Designing a minibinder against an EthD family reductase

The binder covers a helical face of a bacterial EthD family reductase, the edge of a neighboring sheet, and a largely hydrophobic pocket between helices and strands. It is a 64-residue helical minibinder whose C-terminal tail reaches into that pocket. All structures and effects on binding described here are computational predictions, and none has been measured.

Target sequence: MVKIVWLLKKADHLTDEQFKNWWLESHVPVARTAPGLRKYVVNFGRPDSFAGKPTFDCEWDGVAEQWFESDEALNAAYSRQVSSEIRADTMAHVARLERLIVEELEIPII

Starting binder sequence: MTLEEMKKEFEEIYEKYKDVKNPDLQERLFVDEFVERFGRNNVEAFVRFDKFLQKNGVNLLFQV

Backbone model:
């Protein structure tokens, strides 16, 4: 099991609601069909106060977490050619993408 | 913009960043320069740019 984490900055012209709707209604139906994908979690940033301090202006608007069955499956999913139209749709809604392939270690809570 | 003008812009962008060795940085530079010249919502132009880059051996991974 291999995990990849995606960091997304929404395009400047979008509201938070428009970005969320695009991701869940337009993008997820395609992205969830990736071969070898076993789990997919979408996370949207939200305002808070933290440790009695004002919230940061965080540069990231969303986090995608995806688990693939193997490194081979992950590489195959992202090496396949998607249509130029799908990439253009992503560019129209996402200003920045960064990724980490991570070693996931679950720490027990006492 | 005409197709000829668009192709000239694509060639300029390609020549500017074709030798960037880090693929993730190169992709970001290609996409940022495209957005600067054509705008983020110009879907038709981006489809042509993506195909232009493919013909020149550059395969963008800008998807999630």
């Amino acid at each position: 099991m291999v995990k990849i984490v995606w960091l997304l900055k929404k395009a400047d012209h979008l509201t938070d609601e428009q970005f969320k709707n695009w991701w869940l209604e337009s993008h997820v139906p395609v992205a969830r069909t990736a071969p070898g994908l076993r789990k997919y979690v979408v996370n949207f940033g939200r305002p808070d106060s933290f440790a009695g301090k004002p919230t940061f202006d965080c540069e990231w608007d969303g986090v995608a977490e995806q688990w693939f069955e193997s490194d081979e499956a992950l590489n195959a999913a992202y090496s396949r050619q998607v249509s130029s139209e799908i990439r253009a749709d992503t560019m129209a809604h996402v200003a920045r993408l960064e990724r980490l392939i991570v070693e996931e270690l679950e720490i027990p809570i006492i | 913009m005409t197709l000829e003008e668009m192709k000239k812009e694509f060639e300029e962008i390609y020549e500017k960043y074709k030798d960037v060795k880090n693929p993730d940085l190169q992709e970001r530079l290609f996409v940022d320069e495209f957005v600067e010249r054509f705008g983020r919502n110009n879907v038709e132009a981006f489809v042509r740019f993506d195909k232009f880059l493919q013909k020149n051996g550059v395969n963008l991974l800008f998807q999630v």

Each mutant is made from the working design, the best binder up to that point. Mutations always refer to the binder.

1. What does K7L/V64I do, given that K7 has no steady target contact and the terminal V64 sits among target W6, L8, H27 and L97? Predicted affinity is essentially unchanged, and the starting sequence remains the working design. L7 also lacks a steady contact, while I64 reaches target W23 but loses valine's backbone hydrogen bond to H27. The gain and loss may offset each other.

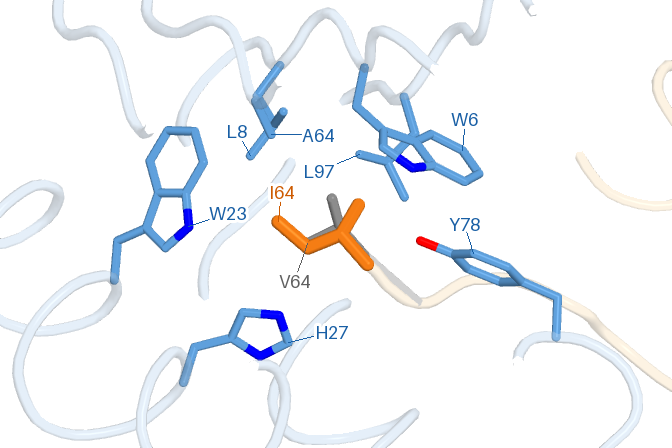
V64I beside target W6, L8, W23 and H27, with the old side chain gray, the new one orange and target residues blue. Throughout, dashed lines are the polar contacts of just the one model drawn; a bond that most other predictions lack is treated as absent in the text.

2. Binder V31 grazes target M91, L61 grazes Y78, Q63 rests on Y78 and V82, and V64 occupies the pocket. How does V31R/L61F/Q63L/V64I fare? Predicted affinity rises, and all four mutations are kept. R31 lies against target M91 and L97 and hydrogen-bonds to the L97 backbone. In the tail, F61 meets target Y78, L63 meets A31 and V82, and I64 reaches W22 and T90. The tail backbone adds hydrogen bonds to target R99, Q66 and Y40. Together these gains probably outweigh the M91 contacts lost by binder F34 and V35.

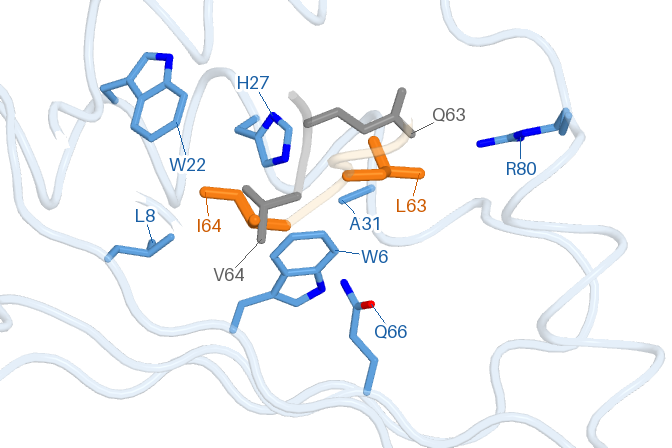
V64I and Q63L among target W6, L8, W22, H27, A31 and Q66.

3. Binder R40, in a loop, hydrogen-bonds to the backbone of target M91 and V94, while L60 only brushes R87. What follows from R40L/L60D? The mutant is far less likely to bind, by the model, and has no reliable placement on the target. Leucine's side chain cannot donate arginine's hydrogen bonds, a plausible cause, although D60 may contribute.

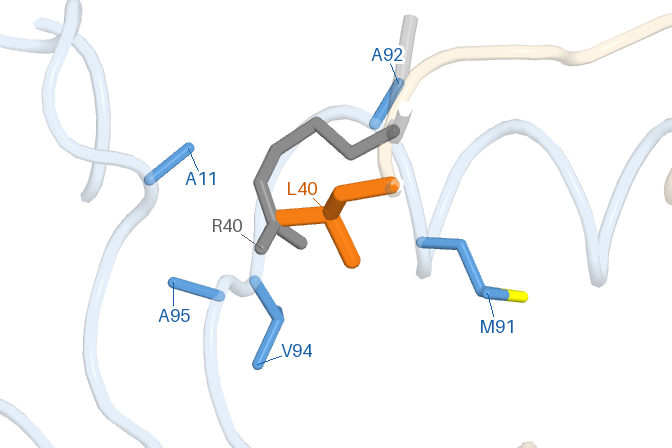
R40L near target M91, A92, V94 and A95.

4. What about L60D/F61L, which pairs the same aspartate with removal of the ring resting on target Y78? Predicted affinity falls. D60 stays marginal to target R87, L61 shifts onto R87, and binder R31 loses its hold on L97. The aromatic ring may help position the tail. Since this mutant still docks with D60, R40L becomes the likelier cause of the previous, larger loss.

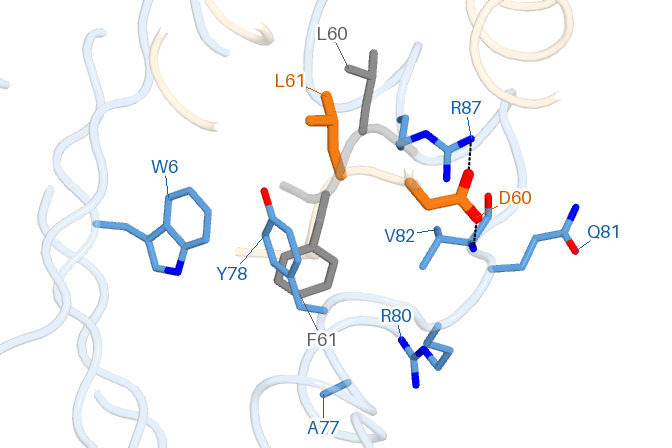
F61L and L60D near target Y78, V82 and R87.

5. Binder N41 lightly touches target H13 and A92, and N59 has no steady partner. Does N41E/N59Q matter at these loop positions? Predicted affinity increases, and this becomes the working design. E41 settles against target H13, Q59 just reaches R87, and binder K51 gains contact with S84. Both new side chains are longer, which may help them span gaps at the rim.

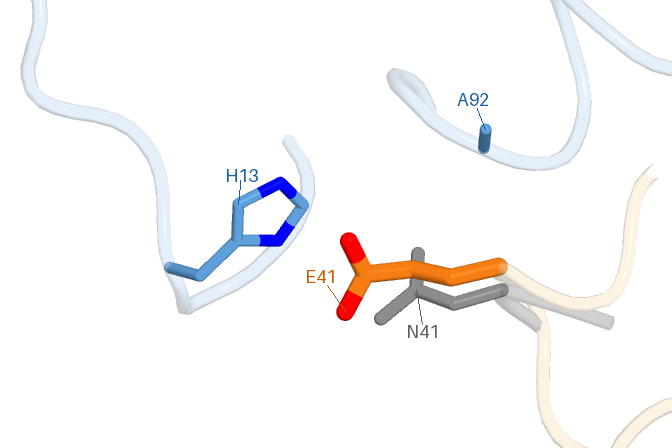
N41E beside target H13 and A92.

6. What happens with R31F/F62Q, when R31 bonds to the target L97 backbone and F62 nestles among target W6, R87, T90, M91 and L97? The pair is expected to reduce affinity sharply. F31 keeps only target M91, Q62 merely skims Y78, V82 and R87, and binder L63 loses its backbone bond to Q66. Removing both a hydrogen-bond donor and a hydrophobic anchor probably loosens the interface.

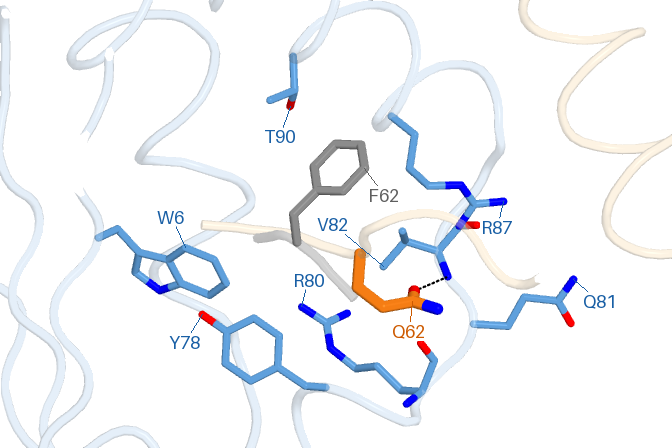
F62Q with target W6, Y78, V82, R87 and T90.

7. Binder D50 hydrogen-bonds to target S84 and forms a salt bridge with R87, while I64 sits in the pocket. How does D50H/I64Y compare? Predicted affinity falls steeply, and no dependable bound arrangement emerges. Histidine lacks the negative charge that suits target R87, and tyrosine may be too large for the pocket. Either could be responsible.

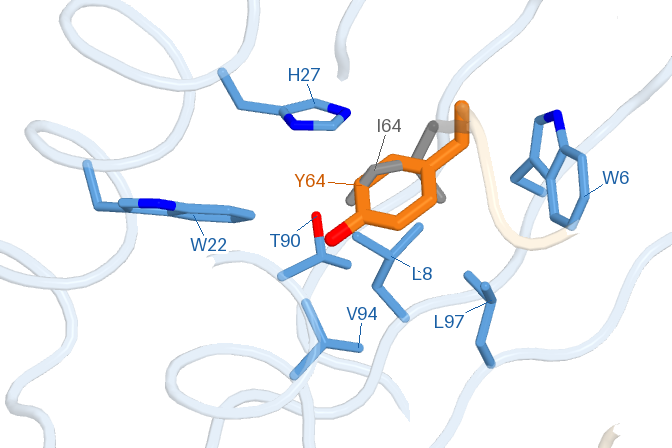
I64Y among target W6, L8, W22, H27 and T90.

8. Binder R28 pairs with target E98, R40 bonds to the target backbone, F46 covers R87, A88 and M91, and F61 contacts Y78. What does R28E/R40Y/F46R/F61W bring? By the model, this mutant is much less likely to bind, and its position is uncertain. Repulsion from target E98, lost hydrogen bonds and a new positive charge near R87 are all plausible causes. Tryptophan's own effect cannot be separated out.

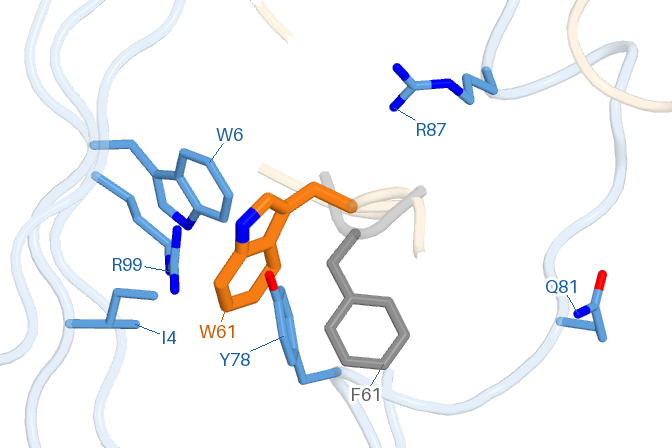
F61W near target W6, Y78, R87 and R99.

9. How does F61L/I64H do, replacing the ring on target Y78 and the aliphatic side chain in the pocket? Predicted affinity decreases greatly. H64 adds a side-chain hydrogen bond to target H27 but loses W22, and L61 moves to W6 and R99. Binder R31 also lets go of target L97. The new bond seems a poor exchange for the earlier packing, though F61L may share the cost.

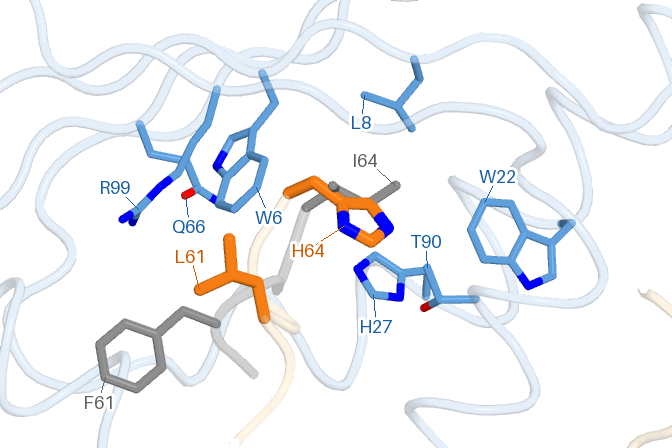
I64H and F61L with target W6, W22, H27 and R99.

10. Binder N22 has no steady contact, F46 and V47 lie along the target helix between S84 and M91, and I64 fills the pocket. What comes of N22D/F46Y/V47A/I64P? A large fall in predicted affinity follows. Y46 keeps the same neighbors, A47 hardly reaches the helix, and P64 retains its backbone bonds but stops packing against target W22 and H27. Thinner packing at both sites may explain the result.

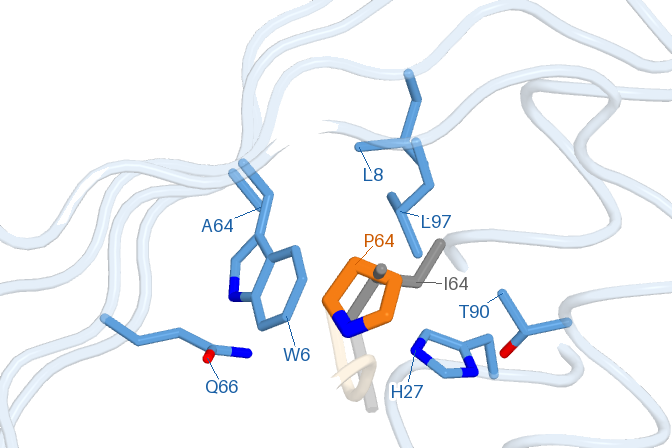
I64P among target W6, L8, H27, Q66 and L97.

11. What is the effect of R31M/Q54T, where R31 engages target M91 and L97 and Q54 only skirts S84 and R87? These mutations are expected to reduce affinity substantially. M31 touches target M91 but not L97, and T54 has no steady partner. Like phenylalanine, methionine cannot make arginine's hydrogen bond to the strand, which suggests that hydrophobic contact alone is insufficient here.

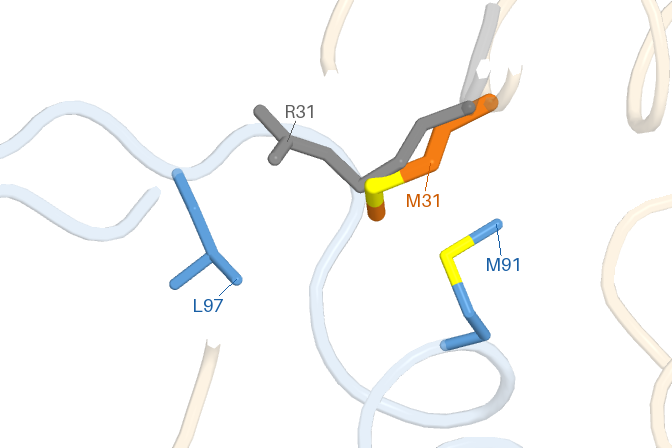
R31M beside target M91 and L97.

12. With E41 resting on target H13 and I64 in the pocket, what does E41N/I64T change? Predicted affinity falls markedly. N41 returns to a glancing contact, and T64 hydrogen-bonds to target H27 but packs against only W6 and L8. A small polar side chain probably underfills the pocket, although the weakened H13 contact may also count.

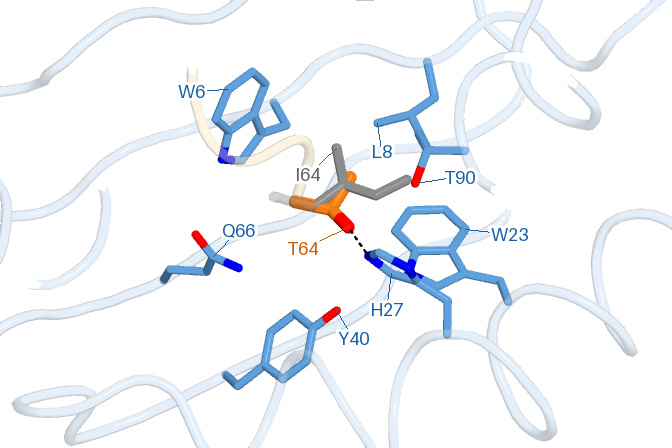
I64T with target W6, L8, H27, Y40 and Q66.

13. D50 pairs with target R87, F61 rests on Y78, and F62 and I64 share W6 and T90. How does D50Y/F61D/F62W/I64R turn out? It is far less likely to bind, by the model, and yields no trustworthy complex. Possible reasons include the lost salt bridge, crowding at position 62, and charges placed where hydrophobic side chains sat.

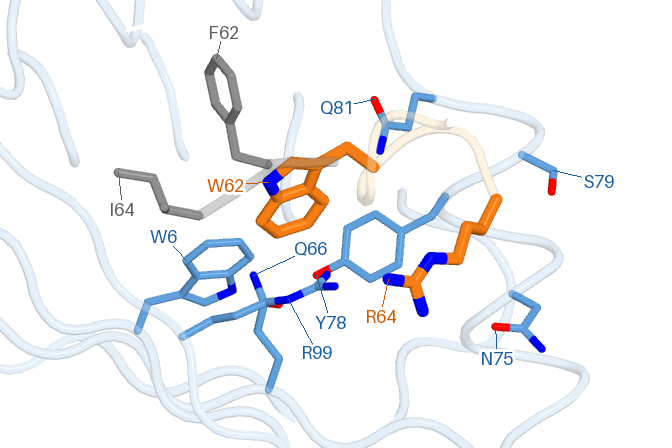
I64R and F62W laid onto the working design's pose, near target W6, Q66, Y78 and R99.

14. Binder E9 has no steady target contact, and V43, on the third helix, just grazes target A88 and A92. What does E9H/V43K do? It is expected to enhance affinity, and both mutations join the working design. K43 stretches along target A88, D89 and A92 and forms a salt bridge with D89, whereas H9 finds no partner. Lysine's reach and charge are the likelier explanation, though it is not tested alone.

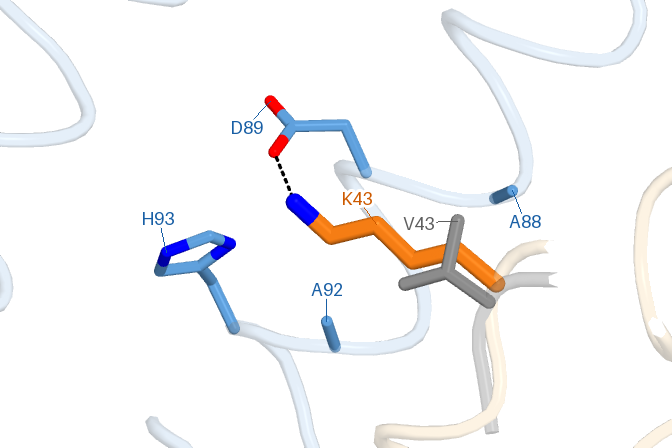
V43K beside target A88, D89, A92 and H93.

15. What if F46Y/V47A comes without other mutations, altering the contacts with target R87, A88 and M91 and with S84 and E85? Predicted affinity decreases steeply. Both positions keep their neighbors, so the local contacts do not explain the loss. Farther away, binder L63 loses backbone bonds to target W6 and Y78. The added hydroxyl or smaller side chain may shift the binder's seating. The loss in mutant 10 therefore cannot be assigned to proline alone.

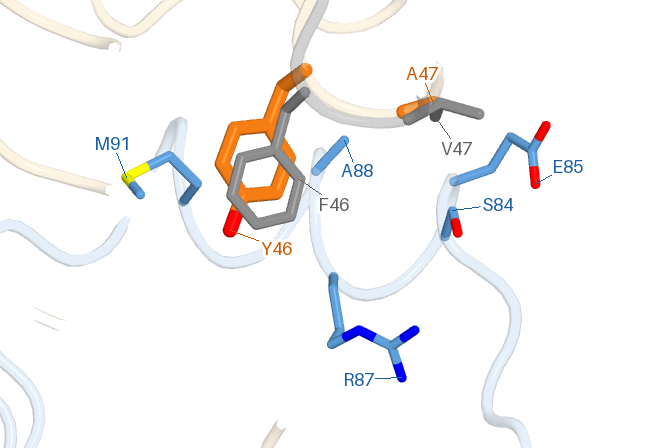
F46Y and V47A along target S84, E85, R87, A88 and M91.

16. Binder D24 forms a salt bridge with target R99, and L60 brushes Y78 and R87. How does D24V/L60Y fare? Predicted affinity falls a long way. Y60 gains a backbone hydrogen bond to target R87, but the salt bridges from binder positions 24 and 27 to R99 both disappear, as does the R31 bond to L97. A weaker hold on the strand probably outweighs the new contacts.

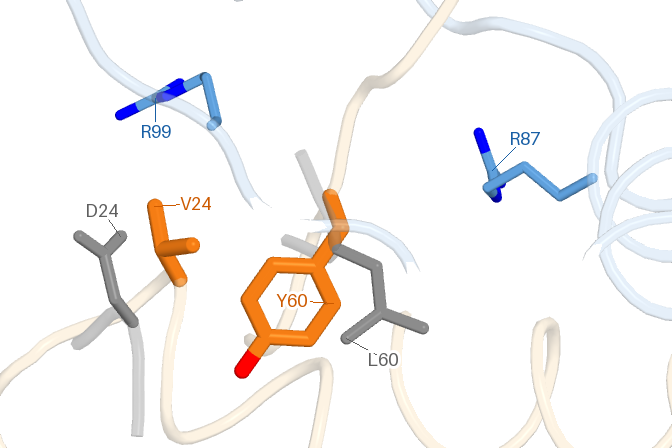
L60Y and D24V with target R87 and R99.

The best design is mutant 14, which carries E9H/V31R/N41E/V43K/N59Q/L61F/Q63L/V64I. By the model, it is far more likely to bind than the starting design, and its interface is predicted with confidence.

Final binder sequence: MTLEEMKKHFEEIYEKYKDVKNPDLQERLFRDEFVERFGRENKEAFVRFDKFLQKNGVQLFFLI

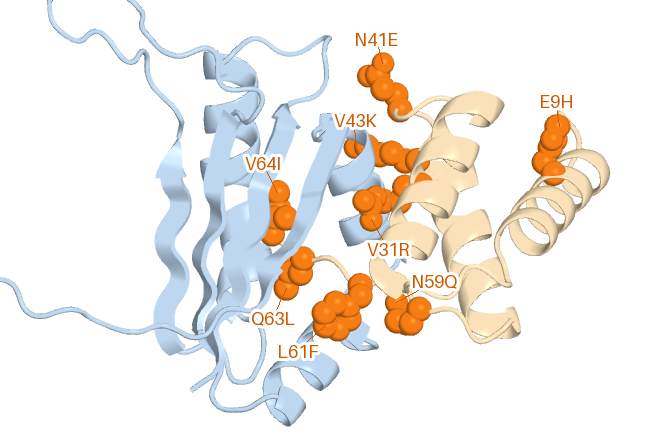
The whole final complex, with the target pale blue, the binder pale orange and side chains that differ from the start as orange spheres.

The predictions favor a hydrophobic tail whose backbone can hydrogen-bond within the target's pocket. Phenylalanine suits binder position 61, against target Y78, and position 62, among W6, T90, M91 and L97. Leucine at 63 and a branched aliphatic residue at 64 complete the tail.

Along the target helix, the favored binder keeps F46 and V47 for packing, D50 opposite target R87, K43 opposite D89, and R40 for backbone hydrogen bonds at the helix end, with E41 nearby on target H13. Along the strand, it sets acidic D24 and E27 against target R99, R28 against E98, and R31 against the L97 backbone.

The predictions argue against polar, charged or bulky aromatic residues at 64, against removing the rings at 61 and 62, and against F46Y/V47A. They also disfavor giving up salt bridges or arginine's backbone bonds for hydrophobic contact. Because every mutant combines mutations, these preferences are firmer as a pattern than at any single position.